# Substitutions in a nanobody designed against a YecH family protein

The target is a YecH family protein from Planctomycetota, possibly a single domain of it.

Target sequence: MVHGHDVLTMMADAGRSYTRAELVAAIHERFGPEARFHTCSAEGMTAAQLVDFLESRRKFIEEGGKVRTERDRICGHGDG

Starting nanobody (numbered sequentially, not by an antibody scheme): EVQLVESGGGTVQPGGSLRLSCEVSGTTVDKIHAGWDRQAPGKQRELVATILKDGSAFYADSVKGRFAISRDKDKNTVYLEMNNLKPEDTAVYYCDVVEPGGWGGSREISWGQGTQVTVSS

Predicted structure:
Amino acid sequence: MVHGHDVLTMMADAGRSYTRAELVAAIHERFGPEARFHTCSAEGMTAAQLVDFLESRRKFIEEGGKVRTERDRICGHGDG
Amino acid sequence: EVQLVESGGGTVQPGGSLRLSCEVSGTTVDKIHAGWDRQAPGKQRELVATILKDGSAFYADSVKGRFAISRDKDKNTVYLEMNNLKPEDTAVYYCDVVEPGGWGGSREISWGQGTQVTVSS
Repeated sequence: MVHGHDVLTMMADAGRSYTRAELVAAIHERFGPEARFHTCSAEGMTAAQLVDFLESRRKFIEEGGKVRTERDRICGHGDG
Repeated sequence: EVQLVESGGGTVQPGGSLRLSCEVSGTTVDKIHAGWDRQAPGKQRELVATILKDGSAFYADSVKGRFAISRDKDKNTVYLEMNNLKPEDTAVYYCDVVEPGGWGGSREISWGQGTQVTVSS
């Protein structure tokens, strides 16, 4: 099972912004479409649910209809 | 403008129950992600529960099986039912909402003053 932090790391490493559809597709490509995701407070999420969960925890930087993150915003503790 | 009003806190004995309410205005509860955080004195704010727009609910390990998050579209309210309360649940509880798909626009985030939950004998 993949930790949500690894998805944030993927986004930071890519250095680009994503629409929601692009992000879900990128997660499926990197980790497999059947991968399940977890955080400290959530288990068994699909990629789409993980994206929504991370959004709910304000883990994204929003730019022009897309999102990205930065390594200095990735927390080793907490919910994402 | 999204506004949140938390209520339902109080003092209870260990093993007691409370239901917190978060009345939402400026949007509808079926279009948002919502959640409850809490902060005890001297501690960092922590996630308690989240309900996503699609209705999926997630809980901190410390409250699983005891707390239930829900929403009522008719009353436009998010609830946290808290059962089997313990002294470590003592905290100020804050409702939080996020509008999904607002990528590239401002989101209104309102935190009320919170509602105090105190669990003591």

All structures and outcomes described here are computational predictions, and none is an experimental measurement.

1. D54G removes an acidic side chain from the binder's CDR2, where it only grazes Q49 on a target helix. Predicted affinity is essentially unaltered. G54 makes no stable contact, although in the binder's CDR3, W103 now packs against target E62 and S106 hydrogen-bonds to it. The aspartate probably contributes little from the rim of the interface. The starting design remains the current lead.

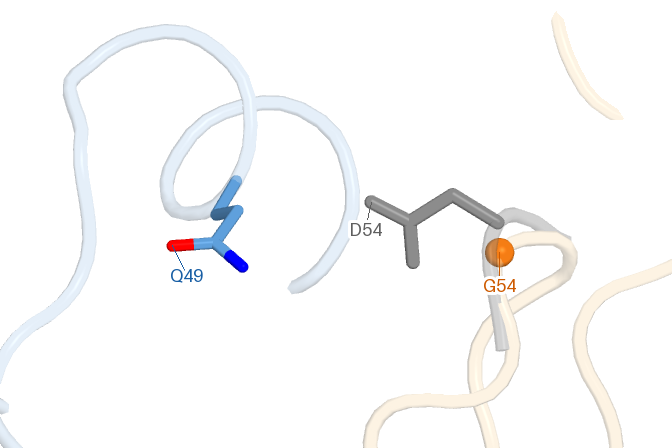
D54G beside target Q49, with the old side chain in gray, the new one in orange and target residues in blue. These views use one predicted model apiece and draw its polar contacts as dashes; the discussion ignores those that don't recur across predictions.

2. P100A replaces a CDR3 proline that just brushes target E55. With this substitution, predicted binding goes up. A100 has no more contact with E55 than the proline did, and the differences lie elsewhere. Binder D96 gains a salt bridge to target R57, binder K64 gains one to target E43, and binder L47 packs against target S41, while binder F58 loses target F53. Releasing the backbone from the proline ring may let the loop, and with it the whole nanobody, seat better. This variant becomes the current lead.

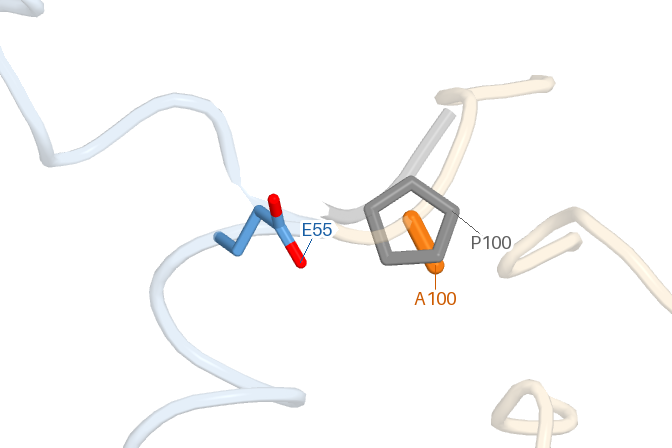
P100A with target E55.

3. S106N puts a longer amide in place of a CDR3 serine that has no consistent contact with the target. In its presence, modelled binding appears unaffected. N106 finds no partner either, which probably explains the result. The model loses the backbone hydrogen bond from binder Y59 to target S41 and the packing of binder W103 on target F60, at no evident net cost. The substitution is not kept.

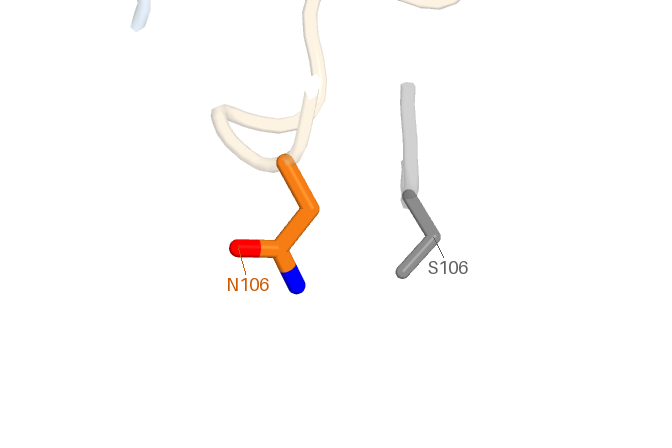
S106N, with no target residue near enough to be drawn.

4. G101D adds a carboxylate to CDR3 at a glycine whose backbone hydrogen-bonds to target E55. Computed affinity is about the same. D101 has no lasting contact, binder R107 loses its salt bridges to target E55 and E62, and binder I109 comes away from target R58. Meanwhile the backbone of binder V97 picks up a hydrogen bond to R58. An acid near E55 might be expected to hurt, but the loop seems able to rearrange around it. The current lead stands.

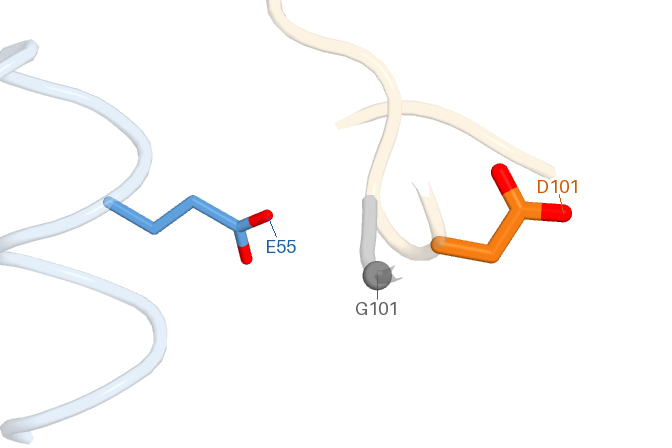
G101D with target E55.

5. H33G strips the side chain from a CDR1 histidine that lies against D52, E55 and S56 of the target helix and hydrogen-bonds to E55. Predicted binding drops sharply. The variant cannot be placed on the target with confidence, so there are no new contacts to interpret. The likely reason is that glycine gives up both the ring's packing and its polar anchor. H33 stays.

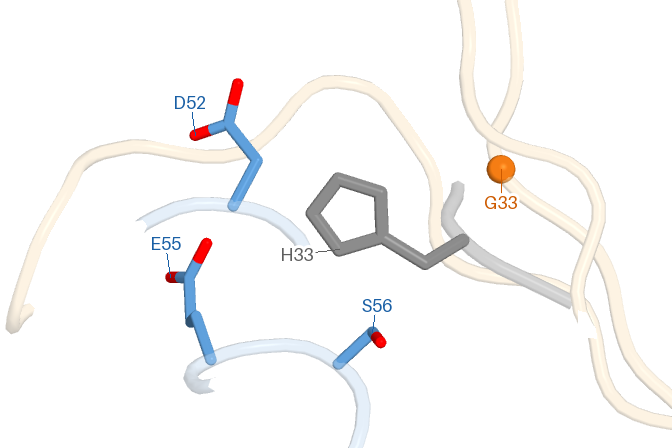
H33G with target D52, E55 and S56.

6. F58V shrinks a CDR2 aromatic that rests on the target strand residues A42 and M45. Modelled binding appears diminished. V58 touches target S41, A42 and F53 but no longer reaches M45. Its neighbours suffer too: binder T50 leaves target F53, binder L52 and S56 both let go of target Q49, and binder D54 ends up near the like charge of target D52. A short, branched side chain probably cannot fill the space that the ring did, so CDR2 settles less favorably. The phenylalanine is retained.

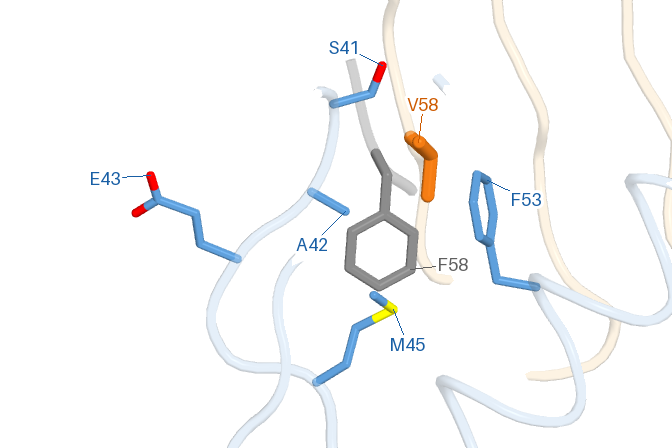
F58V with target S41, A42, E43, M45 and F53.

7. D54S exchanges the CDR2 aspartate, still only skimming target Q49, for a small neutral hydroxyl. Predicted affinity hardly changes. S54 has no regular partner. Target F53 trades its contacts with binder L47 and T50 for one with binder F58, and CDR3 picks up contacts with target R58 and E62. Together with the glycine variant, this suggests that position 54 is indifferent to losing its charge. The current lead is unchanged.

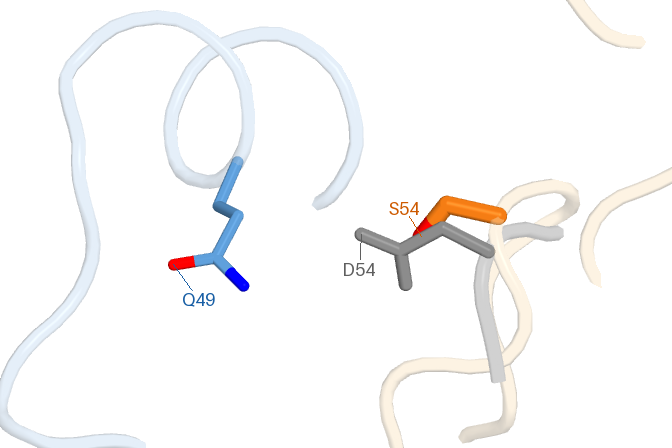
D54S with target Q49.

8. I109P introduces a proline late in CDR3, where the isoleucine packs against R58 in a target loop. Computed binding goes up. P109 makes only glancing contact with R58, and binder W111 loses its packing there. Binder W103 shifts from target F60 to E62, and the backbone bond between binder Y59 and target S41 disappears. These contacts do not explain the gain, though proline may help by holding the loop in a suitable shape. The P100A/I109P variant is now the current lead.

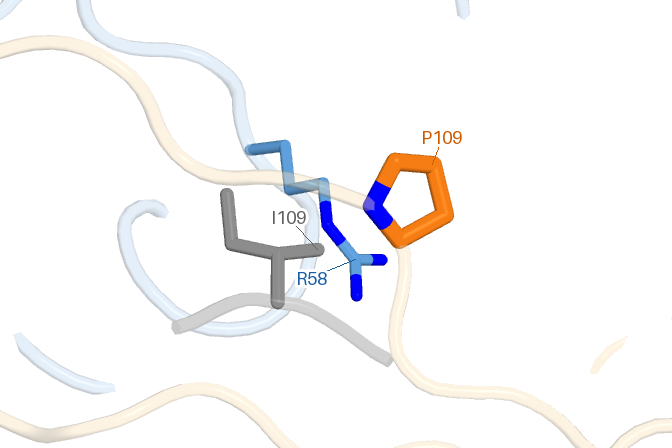
I109P with target R58, the previous binder superimposed on the new pose.

9. S56Y places a large aromatic in the binder's CDR2, at a serine that hydrogen-bonds to target Q49. Binding in the model appears greatly diminished. Y56 packs on Q49 and hydrogen-bonds to the backbone of target E43, and binder F58 regains target F53. Against that, the original hydrogen bond is gone, binder L52 loses Q49, binder K64 loses its salt bridge to E43, and binder R107 stops packing on target E62. The ring is probably too bulky here, making its own contacts at the expense of the surrounding fit. The serine stays.

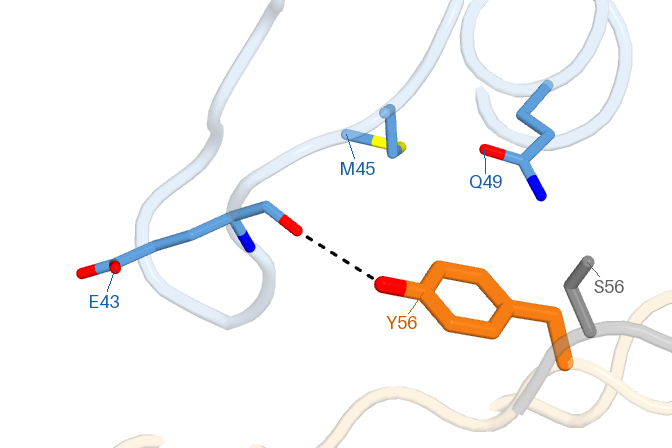
S56Y with target E43, M45 and Q49.

10. Y59A truncates a CDR2 tyrosine that has only marginal contact with target S41. Predicted affinity is about level with the current lead. A59 is just as marginal, and the adjacent binder A60 now packs on S41. The hydrogen bond this position made in earlier models came from its backbone, so the ring probably does little at the interface. The substitution is not carried forward.

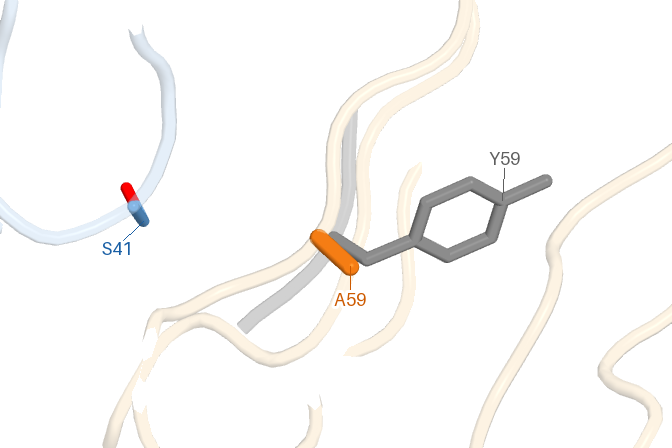
Y59A with target S41.

11. S106N is now made on the P100A/I109P background, where the CDR3 serine still has no settled contact. Predicted binding goes up. N106 hydrogen-bonds to the backbone of target F60 and E62 and packs against E62, while its binder neighbour R107 gives up its salt bridges to target E55 and E62. An amide can both donate and accept hydrogen bonds, which suits exposed main chain. The same substitution was neutral before I109P, so the proline may have positioned the loop to bring the asparagine within reach. P100A/S106N/I109P becomes the current lead.

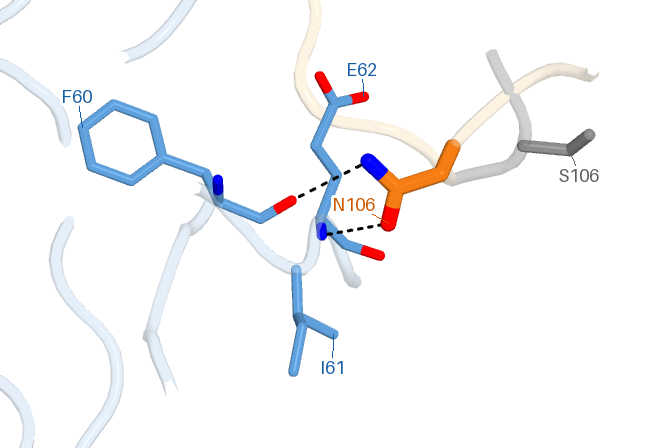
S106N with target F60, I61 and E62.

12. A100P restores the original CDR3 proline in place of an alanine that lightly touches target E55. Modelled binding appears much weaker. P100 is equally peripheral to E55, but binder D96 loses its salt bridge to target R57 and binder L52 lifts off target Q49 and F53. That salt bridge first appeared with P100A, which supports the idea that this position acts through backbone shape. The alanine is kept.

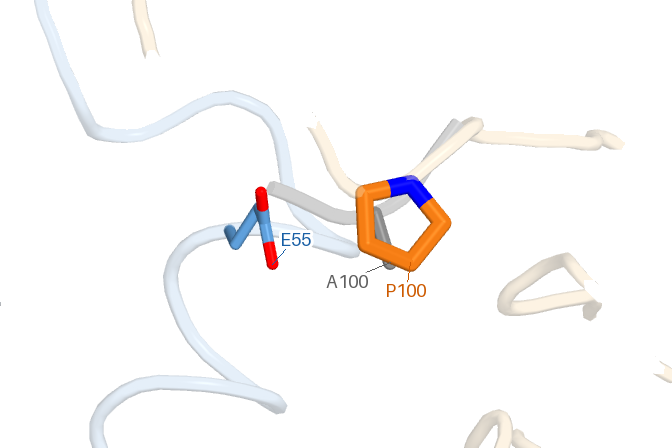
A100P with target E55.

13. L52R brings a long, charged side chain into CDR2, where leucine packs on Q49, D52 and F53 of the target helix. Predicted affinity is severely compromised, and no reliable binding pose emerges. Although target D52 offers a negative charge, the leucine occupies a close-fitting, partly hydrophobic site against F53. Arginine is probably too long and too costly to bury there. The current lead keeps L52.

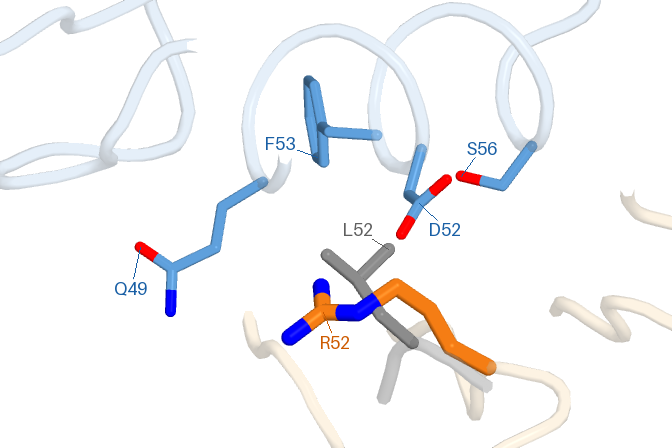
L52R with target Q49, D52, F53 and S56.

14. H33N substitutes a smaller polar group for the CDR1 histidine that packs on target D52, E55 and S56 and hydrogen-bonds to E55. Computed binding goes down. N33 preserves the hydrogen bond but not the packing. In CDR3, binder W103 loses its backbone bond to target E63 and binder N106 loses its bonds to the target main chain, although binder R107 recovers a salt bridge to target E62. The loss is milder than with glycine, suggesting that the hydrogen bond helps but does not replace the ring. The variant is dropped.

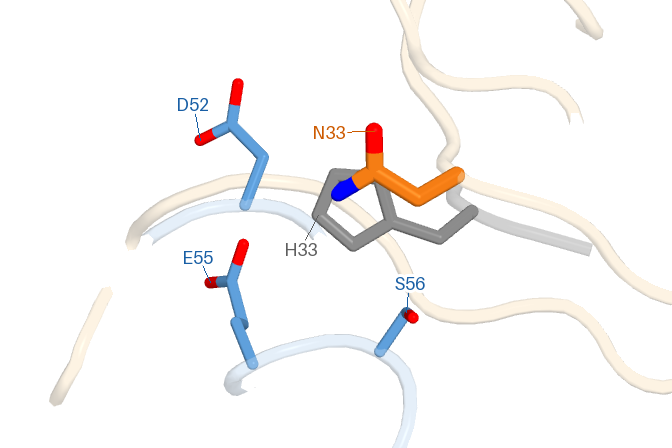
H33N with target D52, E55 and S56.

15. D96S neutralizes an aspartate at the base of CDR3 that forms salt bridges with target R57 and R58. Modelled binding appears diminished. S96 scarcely reaches R57, binder V97 loses its backbone bond to R58, and binder V98 comes off target E55. New contacts, including a backbone bond from binder R107 to R58, evidently fall short of compensating. The adjacent target arginines most likely need a negative countercharge, which a hydroxyl cannot supply. D96 stays.

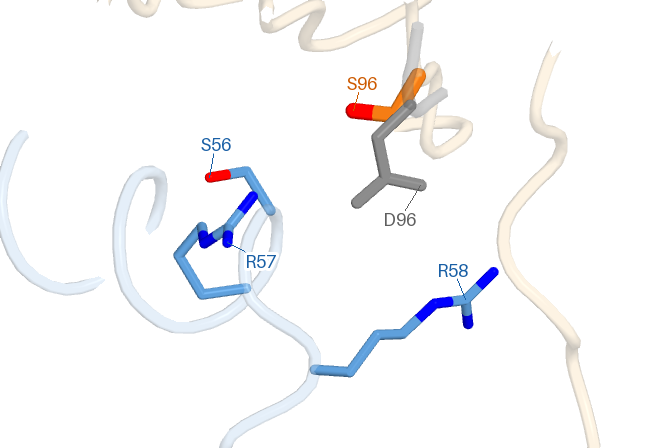
D96S with target S56, R57 and R58.

16. W103N replaces the large indole in the middle of CDR3 with a small amide. The tryptophan packs on target T19, R20, V51, E55, E62, G65, K66 and V67, hydrogen-bonds to E55, and pairs its backbone with that of target E63 and G65. Predicted affinity is compromised. N103 manages only a faint contact with E62, binder N106 loses its bond to target F60, and binder D96 loses target R57. Asparagine is presumably too small and polar to fill this pocket and hold the loop in place. The tryptophan is retained.

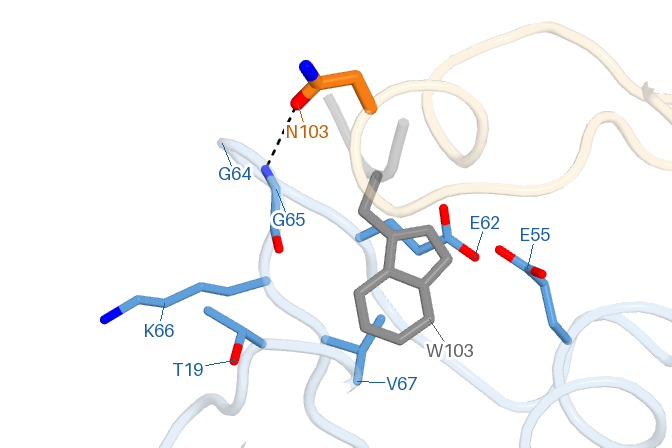
W103N with target T19, E55, E62, G64, G65, K66 and V67.

17. H33I puts a branched hydrocarbon at the CDR1 histidine, which packs along target D52, E55 and S56 and hydrogen-bonds to E55. Predicted binding falls steeply. I33 still packs on D52 and S56 but offers E55 nothing. Binder W103 also loses its hydrogen bond to E55, binder D96 its salt bridge to target R57, and binder V98 its packing on target R58. Isoleucine and glycine both fare worse than asparagine, so the bond to E55 seems especially important, with histidine preferred because it also packs. The current lead is unchanged.

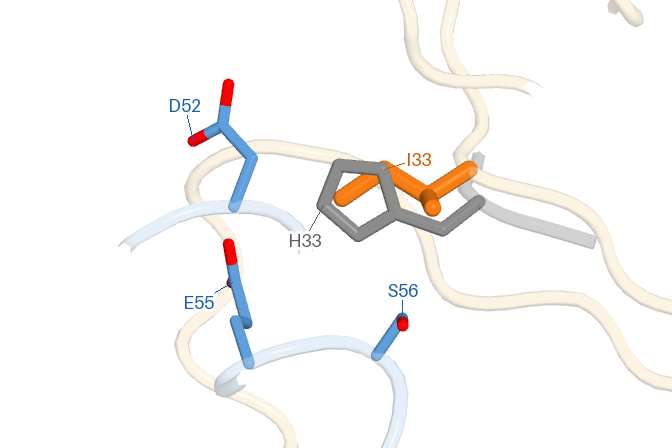
H33I with target D52, E55 and S56.

The best design overall is P100A/S106N/I109P, with all its substitutions in CDR3. It is predicted to bind far better than the starting nanobody, and its modelled interface is of moderate confidence.

Final sequence: EVQLVESGGGTVQPGGSLRLSCEVSGTTVDKIHAGWDRQAPGKQRELVATILKDGSAFYADSVKGRFAISRDKDKNTVYLEMNNLKPEDTAVYYCDVVEAGGWGGNREPSWGQGTQVTVSS

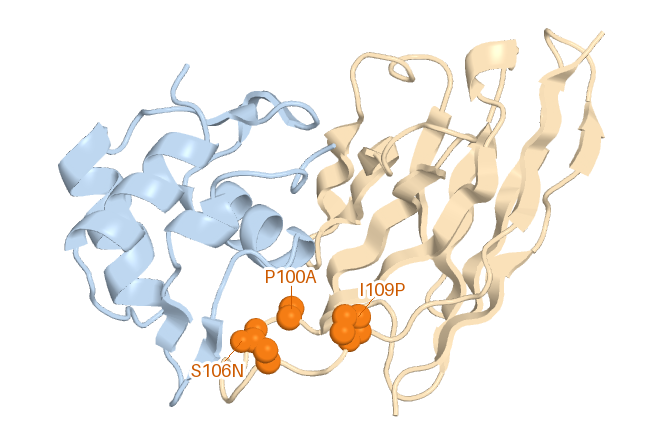
The final complex, with the target in pale blue, the binder in pale orange and the side chains that differ from the start as orange spheres.

Against this target, the predictions favor a binder that covers the helix from Q49 to R57 and reaches the loops and strands beside it. In CDR1, that means histidine at binder position 33, both to pack on the helix and to hydrogen-bond to target E55. In CDR2, they favor a compact hydrophobe at 52 against target F53, a small polar residue at 56 for target Q49, and an aromatic at 58 over target A42 and M45. In CDR3, they favor an acid at 96 for target R57 and R58, and a large aromatic at 103 for the pocket lined by target T19, R20, V51 and V67.

The shape of CDR3 appears to matter as well. The models prefer alanine at binder position 100 and proline at 109, and with those in place, asparagine at 106 to meet the target backbone at F60 and E62. Binder positions 54, 59 and 101 tolerate the substitutions tried but gain nothing from them. The changes predicted to cost most are proline at 100, arginine at 52, tyrosine at 56, and a residue at 33 that cannot hydrogen-bond to target E55. Shrinking binder F58 or W103, or neutralizing D96, is also disfavored.